A surface that mixes positive charge with exposed hydrophobic groups sets a binder two tasks: it must replace the water stripped from the charged side chains, and it must fit closely over the nonpolar ones. The site considered here, on a bacterial YfeK family protein, placed arginines and lysines beside a tyrosine, a leucine and a methionine-bearing loop. A nanobody against it was edited in successive trials, each made on and compared with the baseline, meaning the best design up to that point. All structures, and all outcomes drawn from comparing them, were computed rather than measured.

The target sequence was: MLLATLLLAAPVAHAAPSPQAQREIAQLISSLDGSQCRFQRNGSWHDGSDARSHLQRKYDYLLKKNMVDSAEQFIERAASQSSMSGKPYRIQCPGQPEQTAAAWFGARLQALRHRTP

The starting nanobody was: QVQLQESGGGLVQPGSSLRLSCAASGFTFSNYFMHWVRQAPGKGPEWVSSIDQDGSATNYATSVKGRFSISRDNPSKTLYLQMNSLRPEDSAVYYCAADSDDGFPGMIDYLEYRGQGTQVTVSS

Computed backbone of the complex, before any changes:
């Protein structure tokens, strides 16, 4: 009996975030939802629910294009600036100065990681 | 009562130029990103071009870059597409679209408003 060795061709891997990165990105996307913070893009202010929907659409697009592997890449490529105009996104929470979304989400990511066992 | 009305399509020979227009009403035009999307028979929608709120940033699909030019006139609430060096593969219904959300160039699944379209046919 001849043992046929099955050579499995490795599938062409596209970029995909790890389960941990997926959890971090989901937490970042939802972090403004239900908050009193406002999210500015292209000169217009949006509430947290609109921000969540916008960032989710951008994340889904990056996933489809194999352009995101980490929460840092998500912040850089989706959450920091308009991909159409190049204008930075901004966040303002009650009692806090307005800041760039890049800085806000960067700090949020560090806070999430400090709670990790 | 949002309306987007495309015009300027037609039957032309390869190498010709056409200028499409889109008249907008029922929303604050200057707050919206504007897009051209085309659909050929038997194919899915294809993104063509986008322009930001004040016209300072434009984006094109690789298949049209260098031949097509998007522009807008906010006082008249009108979007334009100048199409030069037309090819048979440019034949499609061309739709004007609007979205207050910026997204990525080429995201067409999320566009808030879309017109009825104007036919462009390029044949020898």
């Amino acid at each position: 009996m001849l043992l046929a060795t099955l050579l499995l061709a490795a599938p062409v891997a596209h970029a995909a975030p790890s389960p941990q990165a997926q959890r971090e990105i989901a937490q970042l996307i939802s972090s403004l939802d239900g908050s009193q913070c406002r999210f500015q893009r292209n000169g217009s202010w949006h509430d947290g629910s609109d921000a969540r929907s916008h960032l989710q659409r951008k994340y889904d697009y990056l996933l489809k294009k194999n352009m995101v592997d980490s929460a840092e890449q998500f912040i850089e490529r989706a959450a920091s600036q308009s991909s159409m105009s190049g204008k930075p996104y901004r966040i303002q929470c009650p009692g806090q100065p307005e800041q760039t979304a890049a800085a806000w989400f960067g700090a949020r990511l560090q806070a999430l990681r400090h709670r990790t066992p | 009562q949002v309306q987007l009305q495309e015009s300027g399509g037609g039957l032309v020979q390869p190498g010709s130029s056409l200028r499409l227009s889109c008249a907008a009403s029922g929303f604050t035009f200057s707050n919206y990103f504007m897009h051209w999307v085309r659909q050929a028979p038997g194919k899915g929608p294809e993104w063509v071009s986008s322009i930001d709120q004040d016209g300072s940033a434009t984006n094109y699909a690789t298949s049209v870059k260098g031949r097509f030019s998007i522009s807008r006139d906010n006082p008249s609430k009108t979007l334009y597409l100048q199409m030069n060096s037309l090819r048979p593969e440019d034949s499609a219904v061309y739709y004007c679209a609007a979205d207050s959300d910026d997204g990525f160039p080429g995201m067409i699944d999320y566009l808030e408003y879309r017109g009825q379209g104007t036919q462009v046919t390029v044949s020898s």

Residues were numbered sequentially along each chain, without an antibody numbering scheme. In the starting model, the binder's third complementarity-determining region (CDR3) made most of the contacts. Its Asp101 and Asp102 paired with target arginines, while its Phe104 lay against target Lys58, Tyr61, Leu62 and Ser83. Binder Phe33, Ser50 and Pro105 gathered around target Met84.

The first trial put aspartate in place of His35 in CDR1, phenylalanine in place of Ser50 in CDR2 and phenylalanine in place of Tyr110 in CDR3. His35 had grazed target Met84, Ser50 had rested against it, and Tyr110 had leaned on target Arg57. The edits were predicted to destabilize the complex and were discarded. No reliable binding geometry emerged, though added charge or bulk beside the methionine may have been responsible.

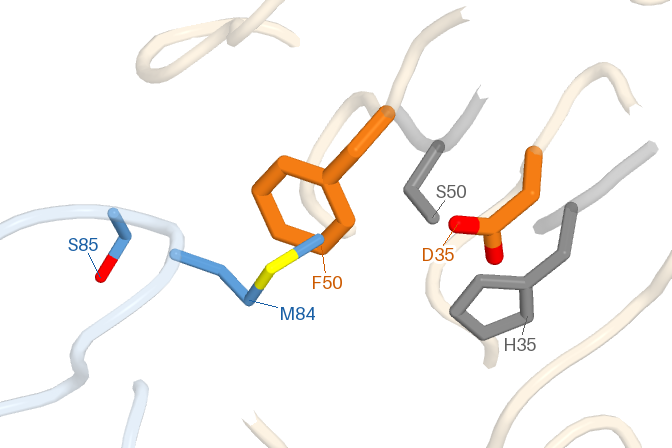
Phenylalanine in place of Ser50 and aspartate in place of His35 near target Met84 and Ser85, with old side chains gray, new ones orange and target residues blue. Each close-up shows one of several predicted models, with close polar atoms joined by dashes; the discussion ignores those that don't recur across predictions.

The second trial introduced arginine in place of Ala57 in CDR2 and, in CDR3, leucine in place of Asp102 and arginine in place of Gly103. Asp102 had formed a salt bridge with target Arg41 and hydrogen bonds with target Asn42, Ser82 and Tyr89. Ala57 had only brushed target Met84 and Ser85, and Gly103 target His54, Lys58, Ser83 and Met84. The modelled interaction got weaker, so the baseline stood. The new contacts were uncertain, but removing an acid while adding two arginines probably suited this basic surface poorly.

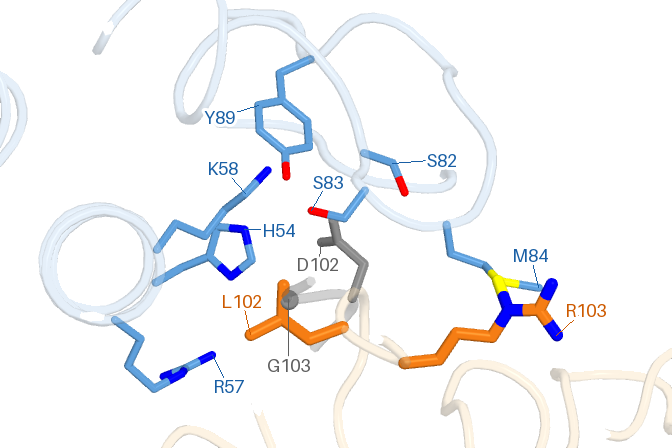
Leucine in place of Asp102 and arginine in place of Gly103, with target His54, Arg57, Ser82 and Tyr89 among the residues drawn.

The third trial tested asparagine in place of Asp52, a CDR2 residue in slight contact with target Ser85. This was predicted to weaken binding and was not kept. The nanobody could not be placed with confidence. Since asparagine preserves the size of aspartate but is neutral, the charge may have mattered.

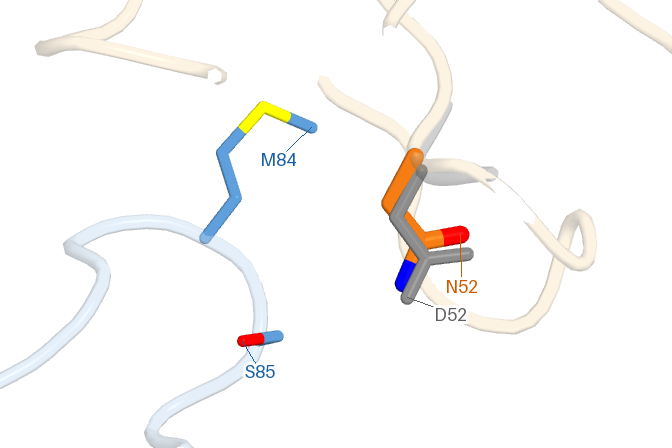
Asparagine in place of Asp52, near target Met84 and Ser85.

The fourth trial put arginine in place of Gln53, which had just reached target Asn42 from CDR2. The edit was predicted to stabilize the complex and entered the baseline. Arg53 formed a hydrogen bond to the backbone of target Asn42, although binder Phe33 lost its contact with that residue. The longer side chain, rich in hydrogen-bond donors, plausibly reached a carbonyl that glutamine had not engaged.

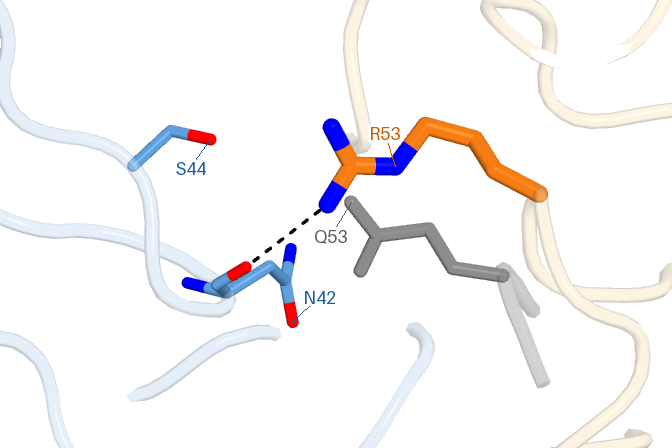
Arginine in place of Gln53, near target Asn42 and Ser44.

The fifth trial combined lysine in place of Ser30, aspartate in place of Asn31 and threonine in place of Tyr110. The two CDR1 residues had no persistent target contact, whereas Tyr110 had lain against target Arg57 and made a backbone hydrogen bond to it. The modelled interaction got stronger, and all three edits were carried forward. Thr110 kept the backbone bond and exchanged the packing for a side-chain hydrogen bond to the same arginine. Its hydroxyl may have helped, but was not tested apart from the CDR1 edits.

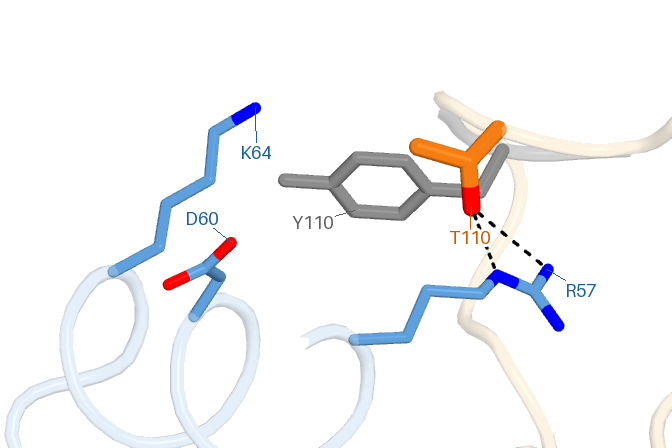
Threonine in place of Tyr110, near target Arg57, Asp60 and Lys64.

The sixth trial brought asparagine in place of Asp52, glutamine in place of Arg53 and glycine in place of Asp99. Asp52 had skimmed target Ser85, Arg53 had bonded to target Asn42, and Asp99 in CDR3 had by then formed a salt bridge with target Arg57. Binding was predicted to weaken greatly, and the set was dropped. No dependable arrangement was found. Both CDR2 replacements had fared worse in earlier single comparisons, so the role of the glycine remained unclear.

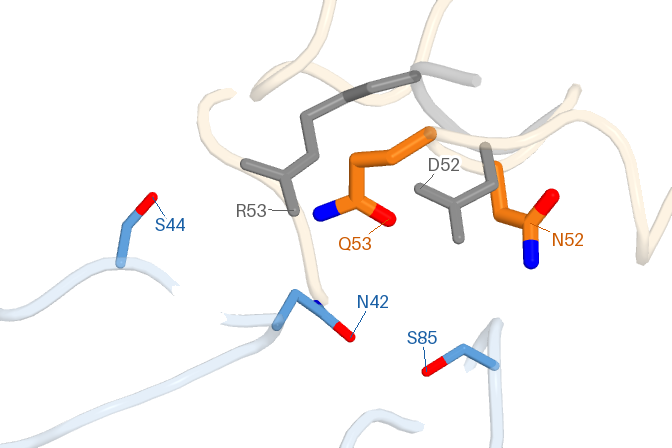
Glutamine in place of Arg53 and asparagine in place of Asp52, near target Asn42, Ser44 and Ser85.

The seventh trial used histidine in place of Arg53, valine in place of Asn59 in CDR2 and glutamate in place of Thr110. The old side chains had hydrogen-bonded to the target at the Asn42 backbone, the Met84 backbone and Arg57, respectively. The modelled interaction got much weaker, leaving the baseline unchanged. All three side-chain bonds disappeared, and binder Asp102 and Pro105 lost packing against target Met84 and Ser83. Glu110 kept only the backbone bond to target Arg57, a reminder that a nearby opposite charge does not guarantee a salt bridge. The accumulated losses probably explained the decline.

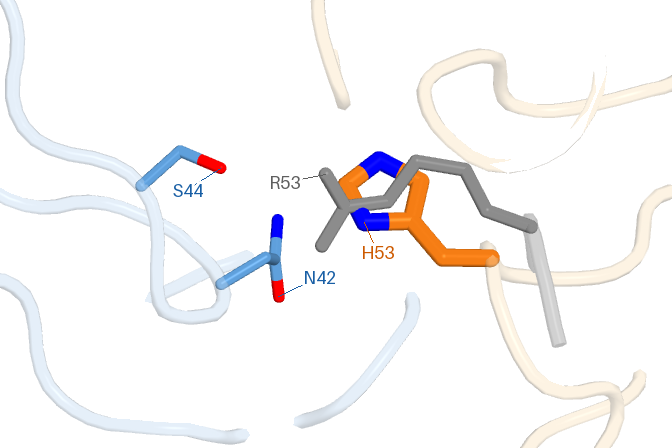
Histidine in place of Arg53, near target Asn42 and Ser44.

The eighth trial altered CDR3 with leucine in place of Gly103, glutamate in place of Gly106 and phenylalanine in place of Leu111. Their target contacts had been marginal: Gly103 with His54, Lys58, Ser83 and Met84, Gly106 with Tyr61, and Leu111 with Arg57. Together the edits were predicted to strengthen binding, and they were retained. Leu103 settled against target Arg57, Glu106 only grazed target Tyr61, and Phe111 had no lasting contact. Binder His35 gained packing against target Met84, while binder Asn59 lost its hydrogen bond, Asp99 its salt bridge and Pro105 its contact with target Ser83. Leucine may have covered the arginine's aliphatic stem, though its contribution was not isolated.

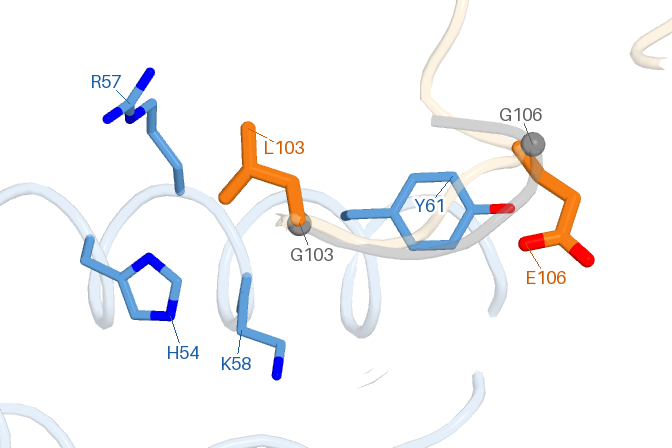
Leucine in place of Gly103 and glutamate in place of Gly106, near target His54, Arg57, Lys58 and Tyr61.

The ninth trial placed asparagine in place of Asp52 on this newer baseline, where the aspartate lightly touched target Asn42 and Ser85. The edit was predicted to destabilize the complex severely and was discarded. Asn52 merely brushed target Met84, and binder Arg53 lost its bond to target Asn42, although binder Asp99 regained its salt bridge. The aspartate may therefore have helped to position the neighbouring arginine, but its advantage before Arg53 was introduced suggested a broader electrostatic role as well.

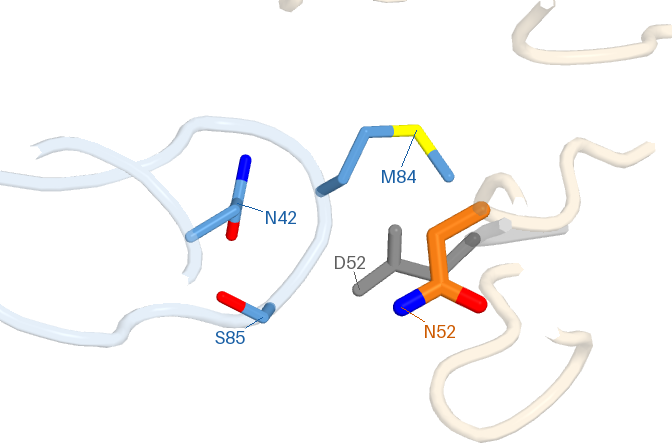
Asparagine in place of Asp52, near target Asn42, Met84 and Ser85.

The tenth trial put tryptophan in place of Ile51, a CDR2 residue with only glancing contact to target Met84. The modelled interaction got far weaker, and isoleucine stayed. Tryptophan touched the methionine just as lightly, while binder Asp54 and Asp99 gained salt bridges to target Lys87 and Arg57, and binder Thr110 a backbone bond to the latter. These contacts did not explain the result. This position usually faces into the nanobody fold, where a large ring might have distorted CDR2.

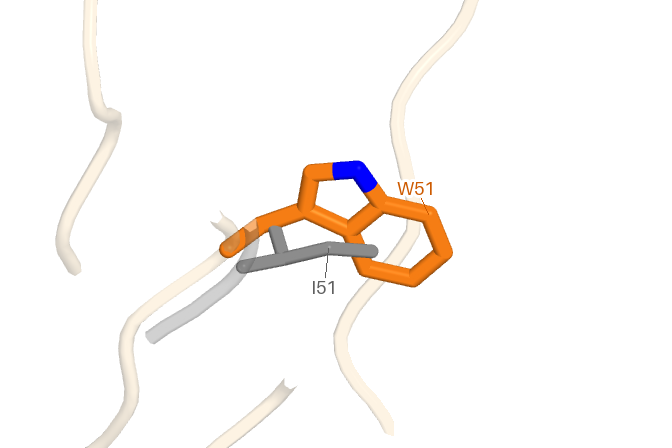
Tryptophan in place of Ile51, with no target residue near enough to be drawn.

The eleventh trial tested glutamine in place of Asp102, which had linked target Arg41, Asn42, Ser82 and Tyr89. The edit was predicted to weaken binding sharply and was rejected. No trustworthy geometry remained to inspect. Glutamine is longer and uncharged, so this polar cluster probably favored a compact carboxylate, in keeping with the earlier trial that included leucine here.

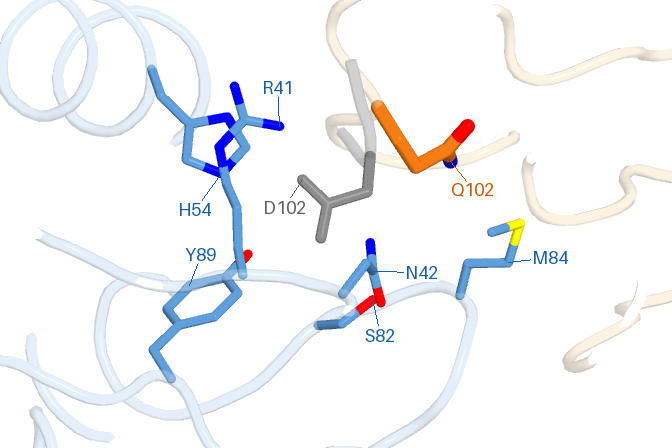
Glutamine in place of Asp102, near target Arg41, Asn42, His54, Ser82, Met84 and Tyr89.

The twelfth trial combined asparagine in place of Asp31, serine in place of Asp52 and glycine in place of Leu103. Asp31 had lacked a steady partner, Asp52 had skimmed target Asn42 and Ser85, and Leu103 had rested on target Arg57. A large destabilization of the complex was predicted, and the baseline held. The nanobody's placement was uncertain. Losing two negative charges and the leucine's packing could each have contributed.

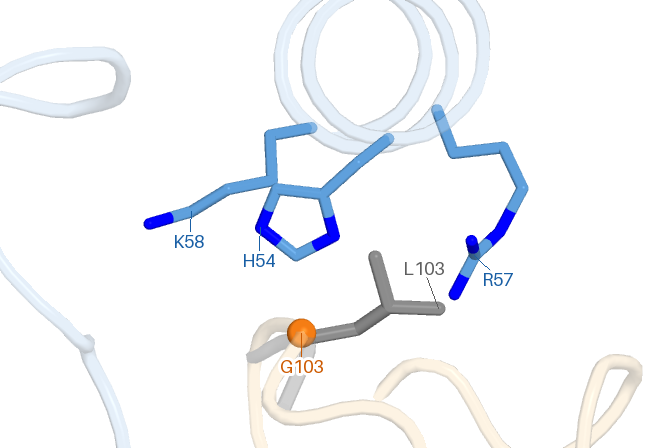
Glycine in place of Leu103, near target His54, Arg57 and Lys58.

The thirteenth trial introduced isoleucine in place of Asp99, which had no persistent target contact in this baseline. The modelled interaction got stronger, and the edit was adopted. Ile99 made no steady contact either, but binder Asn59 recovered its hydrogen bond to the backbone of target Met84. The benefit was presumably indirect, perhaps through a branched, nonpolar side chain steadying the base of CDR3.

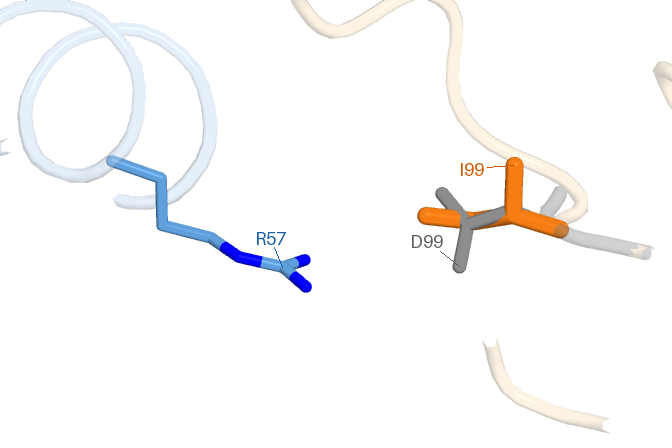
Isoleucine in place of Asp99, near target Arg57.

The fourteenth trial put threonine in place of Ser50, which had sat against target Met84. This was predicted to destabilize the complex, so serine remained. Thr50 still met the methionine, binder Asp52 gained a salt bridge to target Lys87, and binder Asp102 gained packing against target Ser82, but binder Asn59 lost its hydrogen bond. The extra methyl group may have shifted a tight fit, a reading compatible with the earlier trial containing phenylalanine here.

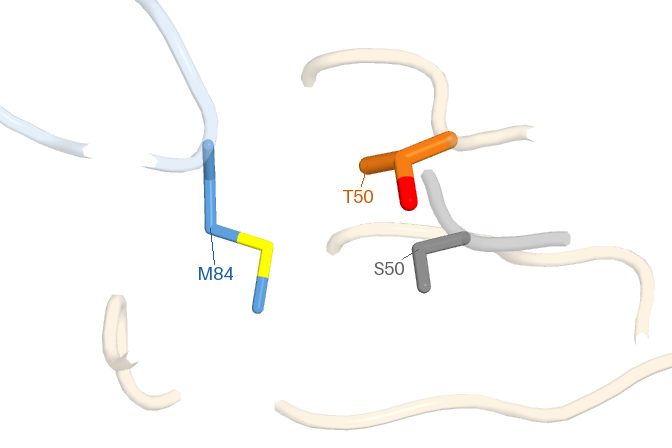
Threonine in place of Ser50, near target Met84.

The fifteenth trial brought valine in place of Ile51 and, in CDR3, serine in place of Asp101 and tyrosine in place of Asp109. Asp101 had formed salt bridges with target Arg41 and Arg57 and a hydrogen bond with target His54. Ile51 and Asp109 had only grazed target Met84 and Lys64, respectively. Predicted binding weakened greatly, and none of the edits was kept. No credible arrangement emerged. Loss of the carboxylate between two arginines was the likeliest cause, although it was never tested alone.

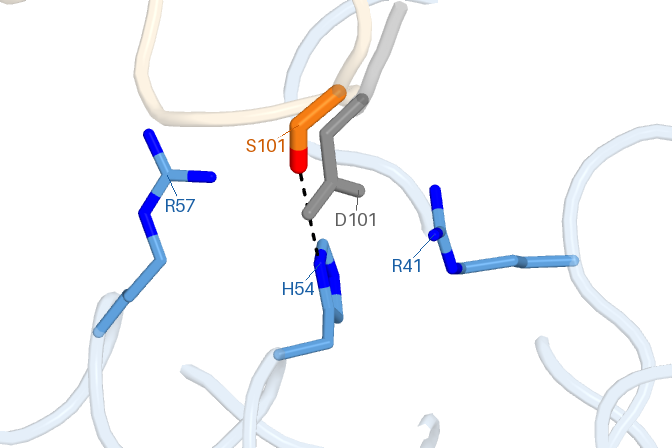
Serine in place of Asp101, near target Arg41, His54 and Arg57.

The sixteenth trial used leucine in place of Arg53, asparagine in place of Ile99 and glycine in place of Glu106. Arg53 had bonded to the backbone of target Asn42, Ile99 had no steady partner, and Glu106 had brushed target Tyr61. The modelled interaction got weaker, and the baseline was retained. Leu53 scarcely reached target Asn42, and the other two made no lasting contact. A leucine side chain cannot donate the lost hydrogen bond, which may have mattered alongside any loosening of CDR3.

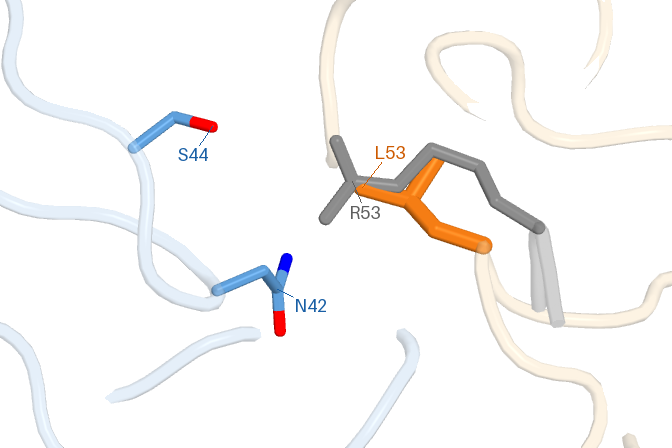
Leucine in place of Arg53, near target Asn42 and Ser44.

The best design overall came from the thirteenth trial. It differed from the start by Lys30, Asp31, Arg53, Ile99, Leu103, Glu106, Thr110 and Phe111, and it was predicted to bind far more strongly, through a confidently modelled interface.

Its sequence was: QVQLQESGGGLVQPGSSLRLSCAASGFTFKDYFMHWVRQAPGKGPEWVSSIDRDGSATNYATSVKGRFSISRDNPSKTLYLQMNSLRPEDSAVYYCAAISDDLFPEMIDTFEYRGQGTQVTVSS

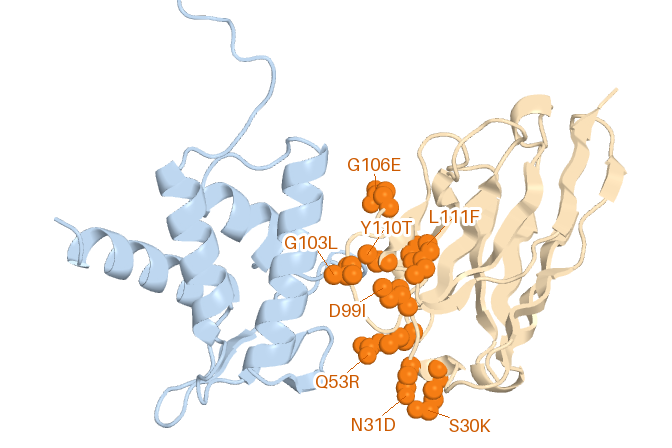
The whole final complex, with the target pale blue, the binder pale orange and the side chains that differ from the start as orange spheres.

Taken together, the predictions favored a binder with two acids at the centre of CDR3: Asp101 facing target Arg41, His54 and Arg57, and Asp102 facing target Arg41, Asn42, Ser82 and Tyr89. Beside them, nonpolar Leu103, Phe104 and Met107 covered the target's helical surface around Arg57 and Tyr61, although the last two were never varied. Target Met84 was enclosed by binder Phe33, His35, Pro105 and a small Ser50. In CDR2, the predictions favored side chains able to hydrogen-bond to the target backbone, Arg53 and, less directly, Asn59. They also favored Ile51, Asp52 and Ile99, despite little direct contact. They weighed against neutralizing binder positions 52, 102 and probably 101, enlarging positions 50 or 51, and giving up the long hydrogen-bond donor at position 53.